# Interface mutations in an antibody Fv modelled against a Limosilactobacillus VOC family protein

The binder covers a patch of helices and neighbouring loops on a VOC family protein from Limosilactobacillus, where exposed hydrophobic side chains lie beside acidic ones. All structures and effects on binding described here are computed predictions, not measurements.

Target sequence: MRMRRLDDITIFVRDLEKSRLFYHELFDMPIIDDQSAADLVTVRCGHQLIRLRAADEAHQSMIGKAAFSMVARDSMHDIVHHFISYEVDVKEQPHQANGAEGAMEEIKIADPDNNTINVVVYQNK

Starting Fv: VH: EVQLVESGGGLVQPGGSLRLSCAASGFSFLFRAYHWVRQAPGKGLEWVAAINLLSDNTYYADSVKGRFTISADTSKNTAYLQMNSLRAEDTAVYYCSRKKSDDIIYVWGQGTLVTVSS VL: DIQMTQSPSSLSASVGDRVTITCRASQDISDYVAWYQQKPGKAPKLLIYSADKLDSGVPSRFSGSRSGTDFTLTISSLQPEDFATYYCQQLWQFPRTFGQGTKVEIK

The two are predicted to dock like this:
């Protein structure tokens, strides 16, 4: 058996409309499937999907427990400017790290449920 | 034209409470934070609190944590600062400020005076 | 928290003088500094944003610059209407801290 790539991730959210707005507006992620009546909205991040699911009673403990990384094409300077313009809560300022494609820079922010989002930029590409 | 108007200031005794309002017009209310900044008489500017309307995150200066609560009502284009357990050192002009949708440029209101004294 | 150390706390100068006010940030904050002018009884007025960009309608005698964590506001030829207190503010992270202010008095 050979896995090729992650297809999606699911994030349990407190307020589906707030999270939908955050991901769509801040990251310019297209909404590709809106099942808000079923407590689910799906947005696209490149070749992967992010499924925003309103937490039911059984999944309340999952709220705020996600952490994941997304790759940007923008420069770190422009990413920082964008987050400052939106006044986004920065958990960790830009720093050097190593990711799946080698050396990178990363900045860590919080979403509405205080999930950790790593925005990363690879050097040399 | 963007505009911010503060209200709700006044005279209050120590230990009392007061609620300030900041009415906004001409802004995109949904995407930019409200900030409160204060200035004690004859003193410099002190940032007090902010609320991010995209994330609902709130932020406070250490001097007011646990006593002040910032909130917003998007349907009224208004932010609020609930001030509890007021102290003499909270005496100040309170300004509301908010960023325009483009550059890192803040618009300020005219301020509202809060006086905490016996 | 980021401290903004502003100097001097006050100065006296004559009309036509070149005036320089500095702020030092306690850490790297890139160019996310604003400069404000405040006259008695008035709200602060933005002069400079992004360390060196002049706000619309601000006279060209005002300028801003950055060298590392040192930021400078310059008034190239002081005018009578420039009698005011000046503040820097960092916009890099919360809390959005201000410098202590510089009172400019005209002799």
């Amino acid at each position: 058996m050979r896995m090729r790539r992650l297809d999606d991730i699911t994030i349990f959210v407190r307020d589906l409309e707030k999270s939908r707005l955050f991901y769509h507006e801040l990251f310019d992620m297209p909404i590709i499937d809106d099942q808000s009546a079923a407590d689910l909205v799906t947005v696209r991040c490149g070749h992967q999907l992010i499924r925003l699911r309103a937490a039911d009673e059984a999944h309340q403990s999952m709220i705020g427990k996600a952490a994941f990384s997304m790759v940007a094409r923008d420069s770190m300077h422009d990413i920082v400017h964008h987050f400052i313009s939106y006044e986004v809560d920065v958990k960790e300022q830009p720093h050097q790290a190593n990711g799946a494609e080698g050396a990178m820079e990363e900045i860590k922010i919080a979403d509405p449920d205080n999930n950790t989002i790593n925005v990363v930029v690879y050097q040399n590409k | 034209e963007v505009q911010l108007v503060e209200s709700g200031g006044g005279l209050v005794q120590p230990g009392g409470s007061l609620r300030l309002s900041c009415a906004a017009s001409g802004f995109s209310f949904l995407f930019r934070a409200y900030h409160w900044v204060r200035q004690a008489p004859g003193k410099g500017l002190e940032w007090v609190a902010a609320i991010n309307l995209l994330s609902d995150n709130t932020y406070y200066a250490d001097s007011v944590k646990g006593r002040f609560t910032i909130s917003a009502d998007t349907s009224k284009n208004t932010a609020y600062l609930q001030m509890n357990s007021l102290r003499a050192e909270d005496t100040a002009v309170y300004y509301c400020s908010r960023k325009k949708s483009d550059d890192i440029i803040y618009v300020w209101g005219q301020g509202t005076l809060v006086t905490v004294s016996s | 928290d980021i401290q903004m150390t502003q100097s001097p706390s006050s100065l006296s100068a004559s009309v036509g003088d070149r005036v320089t006010i500095t702020c030092r940030a306690s850490q790297d904050i890139s160019d996310y500094v604003a400069w404000y002018q405040q006259k008695p009884g008035k709200a602060p007025k933005l002069l400079i944003y992004s360390a060196d960009k002049l706000d619309s309608g601000v006279p060209s005698r005002f300028s801003g610059s950055r060298s590392g964590t040192d930021f400078t506001l310059t008034i190239s030829s002081l005018q009578p209407e420039d009698f005011a207190t000046y503040y820097c503010q960092q916009l890099w992270q919360f809390p959005r801290t201000f410098g202590q202010g510089t009172k400019v008095e005209i002799k």

Binder residues carry the prefix H: for the heavy chain or L: for the light chain, and residues without a prefix belong to the target. Numbering is sequential along each chain and follows no antibody scheme.

In the starting model, H:Phe31 and H:Leu54 rest against the helix bearing Leu21 and Glu25, while L:Tyr32 and L:Trp92 cover Val80 and Ile84. Between these patches, Glu87 accepts hydrogen bonds from H:His35, H:Tyr106 and the backbone of H:Ala33. Each variant is built on and compared with the baseline, the best design so far.

## 1. Tryptophan in place of H:Tyr59

The variant with tryptophan in place of H:Tyr59 is predicted to be an equivalent binder. Either ring at this CDR-H2 position lies against Asp89, and the larger indole finds no additional partner. The baseline keeps tyrosine.

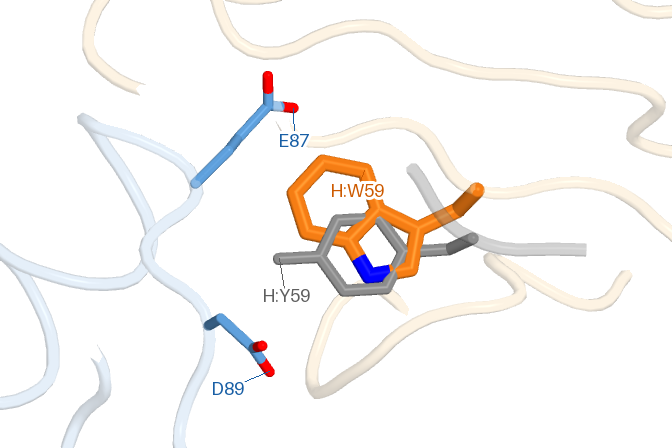
Tryptophan (orange) in place of H:Tyr59 (gray), with target residues Glu87 and Asp89 (blue). Only one of the repeated predictions is pictured each time, with dashes for its possible hydrogen bonds; the description keeps to bonds found in a majority of the models.

## 2. Leucine in place of L:Gln93

The complex bearing leucine in place of L:Gln93 is likely no tighter or looser than the baseline. Both side chains in CDR-L3 only graze the target's Gln93. Elsewhere, H:Leu54 gains contact with Leu26 and L:Tyr32 loses its hydrogen bond to the His81 backbone. The mutation is not retained.

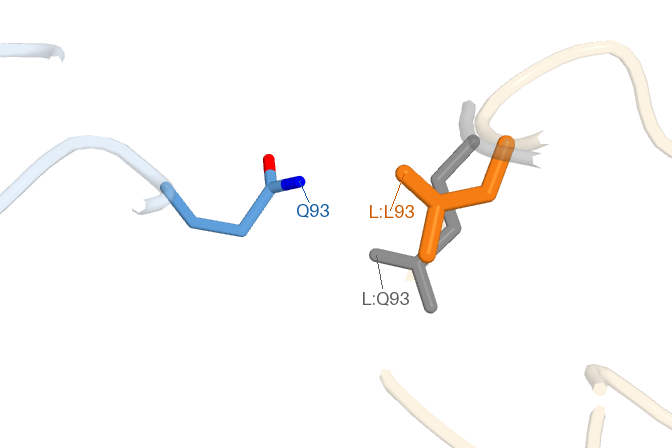
Leucine in place of L:Gln93, beside the target's Gln93.

## 3. Alanine in place of L:Leu91

With alanine in place of L:Leu91, predicted binding is unaffected. This CDR-L3 residue has only marginal contact with Ile84 in either form, so shortening it probably sacrifices little packing against the target. L:Tyr32 loses its bond to the His81 backbone without evident cost. Leucine stays.

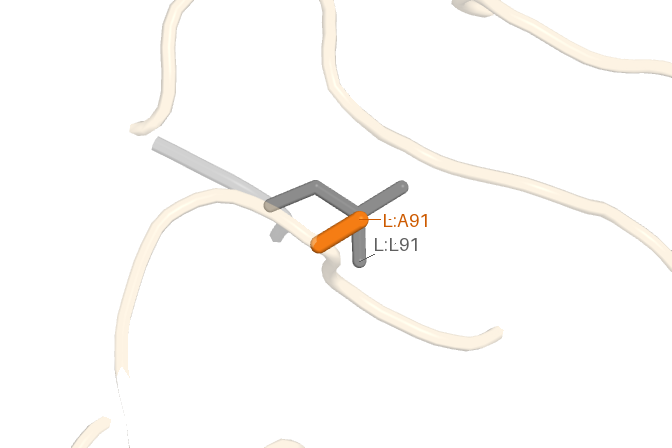
Alanine in place of L:Leu91, with no target residue near enough to draw.

## 4. Tyrosine in place of H:His35

Once tyrosine takes the place of H:His35 in CDR-H1, binding is expected to decrease. Tyrosine still hydrogen-bonds to Glu87 and also presses against it, but the bond from the H:Ala33 backbone to Glu87 disappears. The longer side chain may push the glutamate out of its preferred position. Histidine is retained.

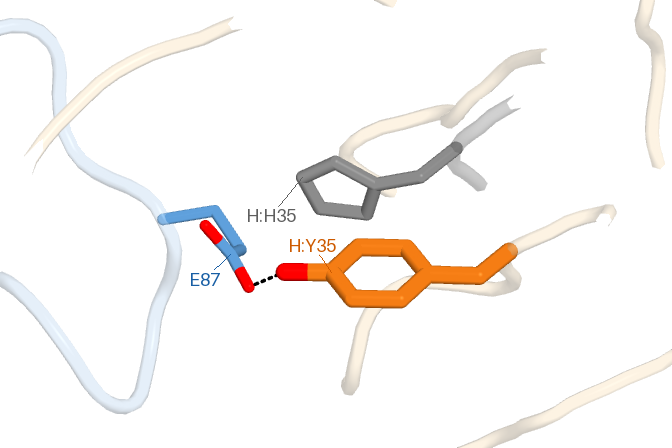
Tyrosine in place of H:His35, with target residue Glu87.

## 5. Aspartate in place of H:Ala33

In silico, aspartate in place of H:Ala33 should lower affinity sharply. The CDR-H1 alanine sits against Glu87 and donates a backbone hydrogen bond to it. The variant cannot be placed reliably on the target, so its contacts are unknown, but extra bulk and a negative charge beside Glu87 are plausible causes. Alanine stays.

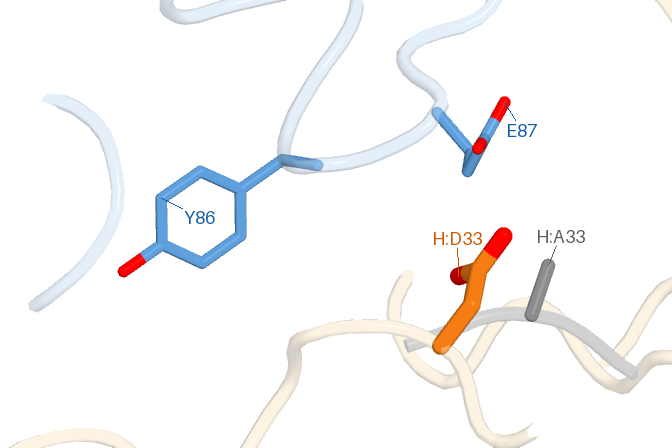
Aspartate in place of H:Ala33, with target residues Tyr86 and Glu87.

## 6. Threonine in place of H:Ala33

For threonine in place of H:Ala33, computed affinity declines. Threonine contacts Glu87 and hydrogen-bonds to it, though no longer through the backbone. H:Arg32 and L:Tyr32 lose their bonds to the backbones of Ser85 and His81, respectively. Even a modest, uncharged branch appears to crowd this site, and the baseline is unchanged.

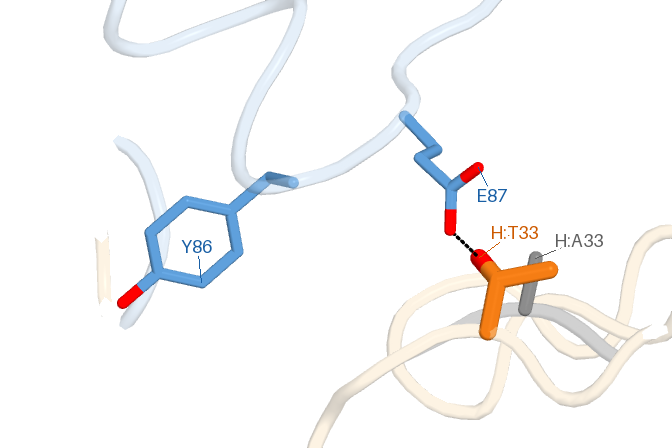
Threonine in place of H:Ala33, with target residues Tyr86 and Glu87.

## 7. Asparagine in place of L:Phe94

Asparagine in place of L:Phe94 yields a binder modelled as equivalent. The CDR-L3 phenylalanine just brushes Glu87, and asparagine makes no persistent target contact. H:Asn57 and H:Tyr59 gain hydrogen bonds to Asp89, while L:Tyr32 loses contact with Val80 and its bond to the His81 backbone. These shifts may offset each other, and the mutation is set aside.

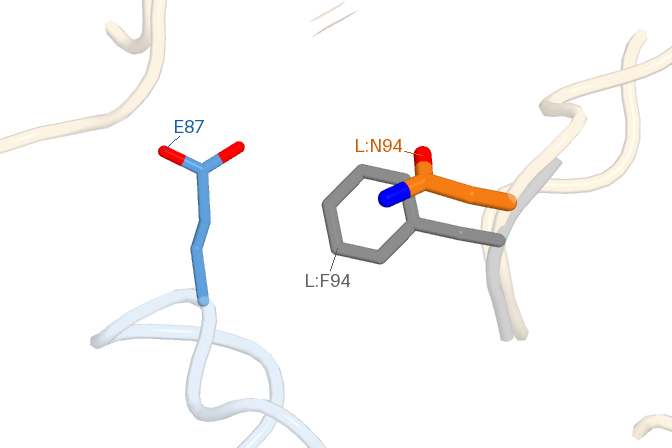
Asparagine in place of L:Phe94, with target residue Glu87.

## 8. Histidine in place of L:Gln93

The complex with histidine in place of L:Gln93 is likely about as tight as the baseline. Histidine keeps the glancing contact with the target's Gln93 and adds an equally faint one with Val90. As with leucine, the result suggests a tolerant position at the rim of the interface. Glutamine remains.

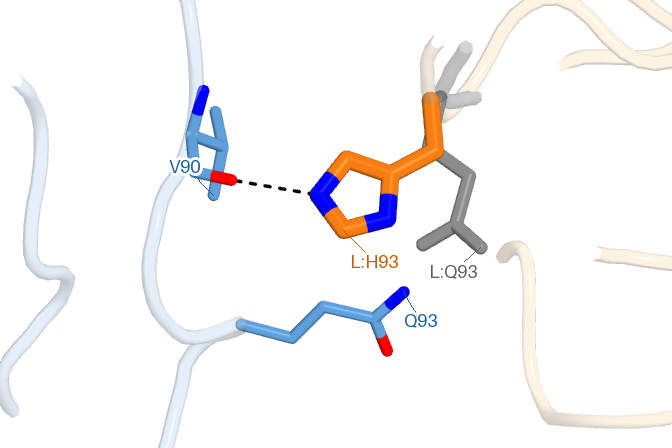
Histidine in place of L:Gln93, with target residues Val90 and Gln93.

## 9. Tyrosine in place of L:Arg96

With tyrosine in place of L:Arg96, predicted binding is better. Both residues at this CDR-L3 position scarcely reach Glu87, so local contacts do not explain the gain.

The changes appear in the heavy chain. H:Phe31 and H:Leu54 both gain contact with Lys18 while leaving Glu25 and Leu21, respectively, and H:Asn52 exchanges a hydrogen bond to the Tyr86 backbone for one to Asp89. A neutral ring near the junction of the two chains may alter how the heavy-chain loops settle on the target. This variant becomes the baseline.

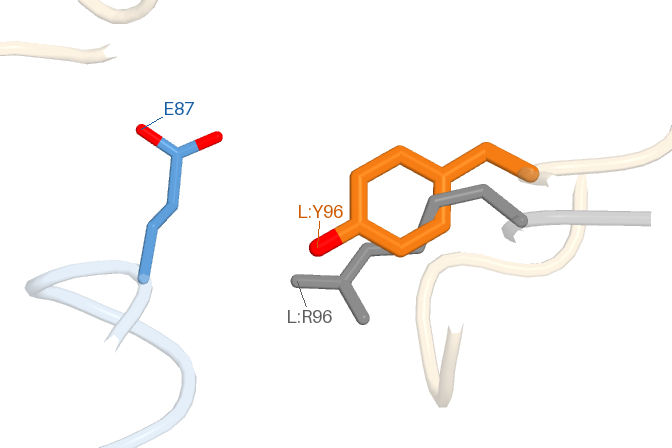
Tyrosine in place of L:Arg96, with target residue Glu87.

## 10. Asparagine in place of H:Ser28

With asparagine in place of H:Ser28, binding is expected to increase over the baseline. Neither residue makes lasting contact with the target. Further along CDR-H1, however, H:Phe31 leaves Lys18 and settles against Phe22, Glu25 and Leu26, a largely hydrophobic surface suited to its ring. The benefit is probably indirect, through the shape of the loop. The mutation is carried forward alongside L:Tyr96.

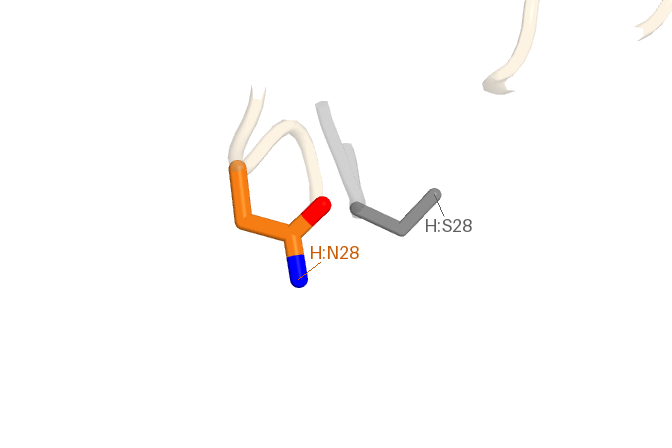
Asparagine in place of H:Ser28, with the previous binder superimposed on the new pose and no target residue near enough to draw.

## 11. Proline in place of H:Lys99

In silico, proline in place of H:Lys99 should greatly reduce affinity. The CDR-H3 lysine lies along Glu87 and hydrogen-bonds to the backbones of Ile84 and Ser85, near a helix end where exposed carbonyls suit a positive donor. Proline cannot donate these bonds and hardly reaches Glu87. Bonds from H:Ser55 to Arg14 and from L:Gln93 to the target's Gln93 also disappear. Lysine is retained.

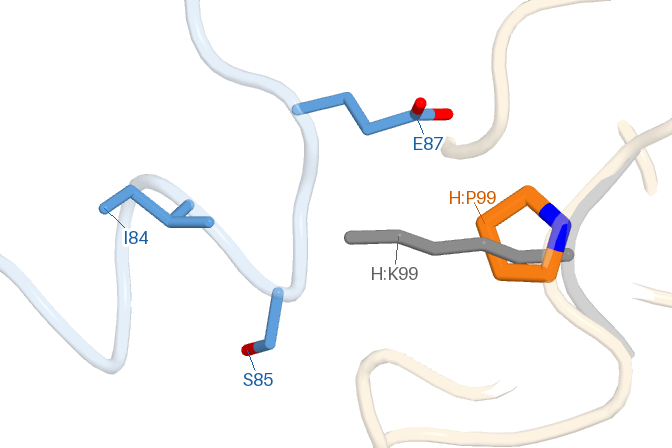
Proline in place of H:Lys99, with target residues Ile84, Ser85 and Glu87.

## 12. Valine in place of H:Lys99

For valine in place of H:Lys99, modelled affinity declines. Valine only skims Ser85 and Glu87 and lacks both of lysine's hydrogen bonds. H:Ile104 gains packing against His81 and Ile84, but H:Phe31 leaves Phe22 and Leu26. Both replacements at this position point to a need for a long donor, with proline perhaps also straining the loop. The baseline stands.

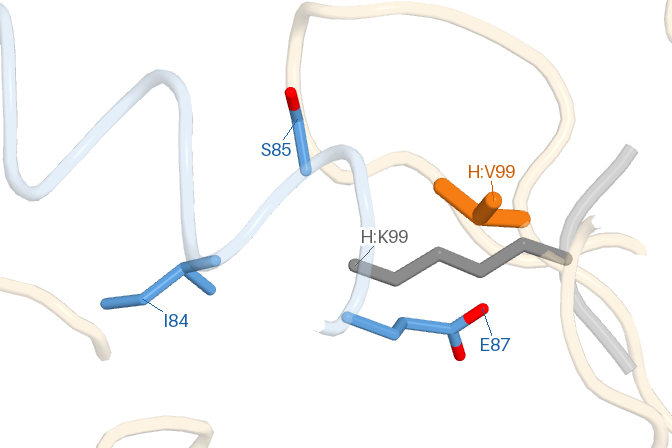
Valine in place of H:Lys99, with target residues Ile84, Ser85 and Glu87.

## 13. Aspartate in place of H:Leu53

The variant with aspartate in place of H:Leu53 is predicted to be a severely impaired binder. The CDR-H2 leucine hydrogen-bonds to Lys18 through its backbone, whereas aspartate makes only slight contact and forms no salt bridge. Despite some new packing elsewhere, H:Phe31 loses Phe22 and Leu26, and H:Asn52 loses its bond to Asp89. Leucine may help hold the neighbouring loops in position, and it is kept.

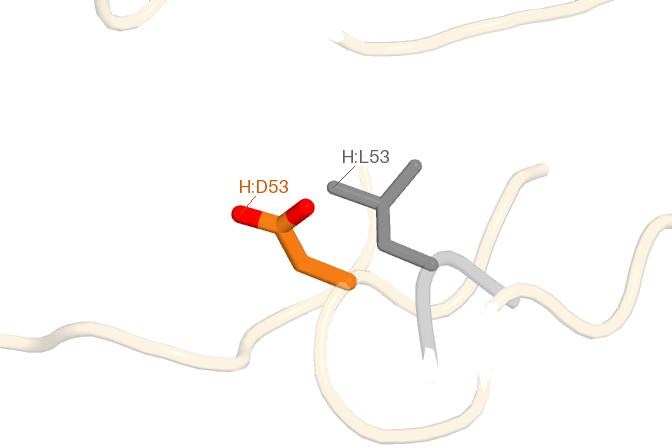
Aspartate in place of H:Leu53, with no target residue near enough to draw.

## 14. Histidine in place of H:Asn52

The complex bearing histidine in place of H:Asn52 is likely looser than the baseline. Asparagine lies against Asp89 and hydrogen-bonds to it, while histidine bonds to the Glu87 backbone instead. H:Ser55 and H:Asn57 also lose their bonds to Asp89, suggesting that the ring disturbs a compact cluster of CDR-H2 donors. Asparagine stays.

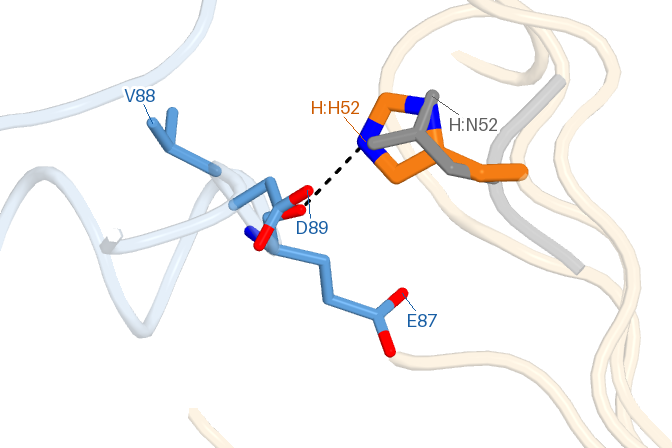
Histidine in place of H:Asn52, with target residues Glu87, Val88 and Asp89.

## 15. Asparagine in place of H:Arg32

With asparagine in place of H:Arg32, computed binding is essentially unchanged. The shorter CDR-H1 residue gives up arginine's hydrogen bond to the Ser85 backbone and only grazes Ser85 and Glu87. A new bond from the H:Asp102 backbone to Ser85 may compensate, along with packing of H:Phe29 against Tyr86 and H:Tyr59 against Asp89. The mutation is not adopted.

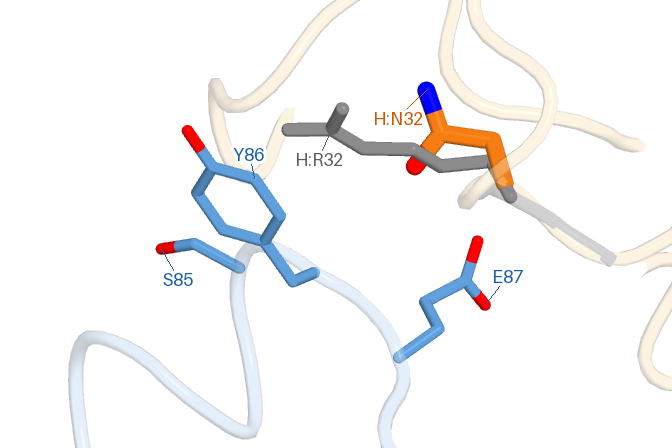
Asparagine in place of H:Arg32, with target residues Ser85, Tyr86 and Glu87.

## 16. Isoleucine in place of H:Ala33

Once isoleucine takes the place of H:Ala33, binding is expected to fall steeply. Alanine bonds to Glu87 through its backbone, whereas the variant yields no dependable model of the complex. Charged, polar and hydrophobic replacements all fare worse here, which suggests that limited space is the common cause. Alanine is retained.

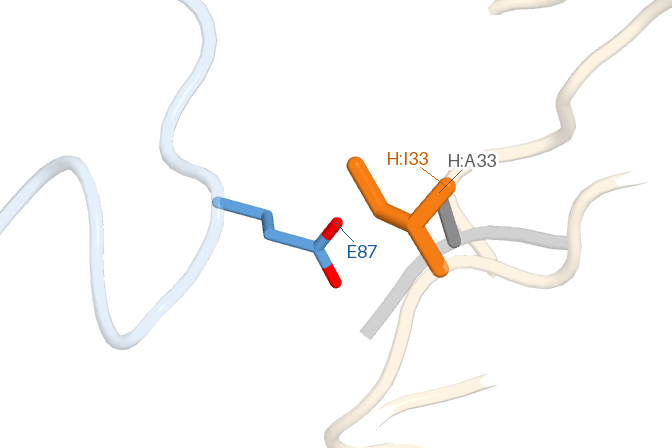
Isoleucine in place of H:Ala33, with target residue Glu87.

## 17. Proline in place of H:Asn57

In silico, proline in place of H:Asn57 should lower affinity substantially. The CDR-H2 asparagine hydrogen-bonds to Asp89 and Asn114, while proline has no donor and makes no stable target contact. H:Asn52 also loses its bond to Asp89 and H:Phe31 leaves Phe22 and Leu26, possibly because proline reshapes the loop. The baseline is unchanged.

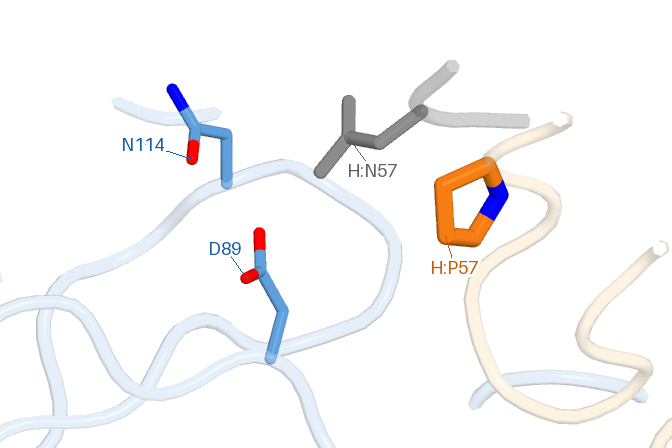
Proline in place of H:Asn57, with target residues Asp89 and Asn114.

## The resulting design and what the target favors

The best design carries tyrosine in place of L:Arg96 and asparagine in place of H:Ser28. It is predicted to bind far better than the starting Fv, and its interface is modelled with confidence.

Final Fv: VH: EVQLVESGGGLVQPGGSLRLSCAASGFNFLFRAYHWVRQAPGKGLEWVAAINLLSDNTYYADSVKGRFTISADTSKNTAYLQMNSLRAEDTAVYYCSRKKSDDIIYVWGQGTLVTVSS VL: DIQMTQSPSSLSASVGDRVTITCRASQDISDYVAWYQQKPGKAPKLLIYSADKLDSGVPSRFSGSRSGTDFTLTISSLQPEDFATYYCQQLWQFPYTFGQGTKVEIK

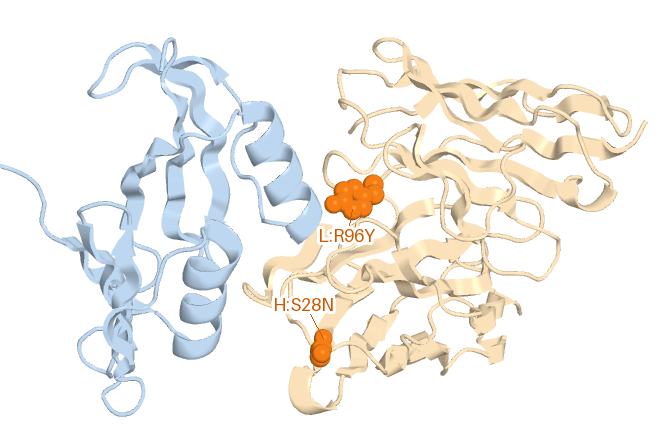
The final complex, with the target in pale blue, the binder in pale orange and the side chains that differ from the start as orange spheres.

The predictions favor closely fitted hydrogen-bond donors around two acidic target residues. Glu87 is held by H:His35, H:Tyr106 and the backbone of a small residue, H:Ala33, while the long H:Lys99 reaches the adjacent Ile84 and Ser85 backbones. Asp89 is held by the neutral donors H:Asn52, H:Ser55, H:Asn57 and H:Tyr59, and nearby H:Asp56 forms a salt bridge with Arg14.

Hydrophobic side chains flank this polar centre, although their roles are inferred from contacts alone. H:Phe31 covers Leu21, Phe22, Leu26 and Tyr86, H:Leu54 meets Phe22 and Pro112, and L:Tyr32 and L:Trp92 share Ile84. The predictions also prefer H:Asn28, H:Leu53 and L:Tyr96, whose side chains probably help by positioning other residues.

The mutations tried at H:Arg32, H:Tyr59, L:Leu91, L:Gln93 and L:Phe94 make little predicted difference. The changes to avoid, according to the models, are added bulk at H:Ala33, H:His35 or H:Asn52, aspartate in place of H:Leu53, and replacements that remove the donor at H:Asn57 or H:Lys99, especially proline.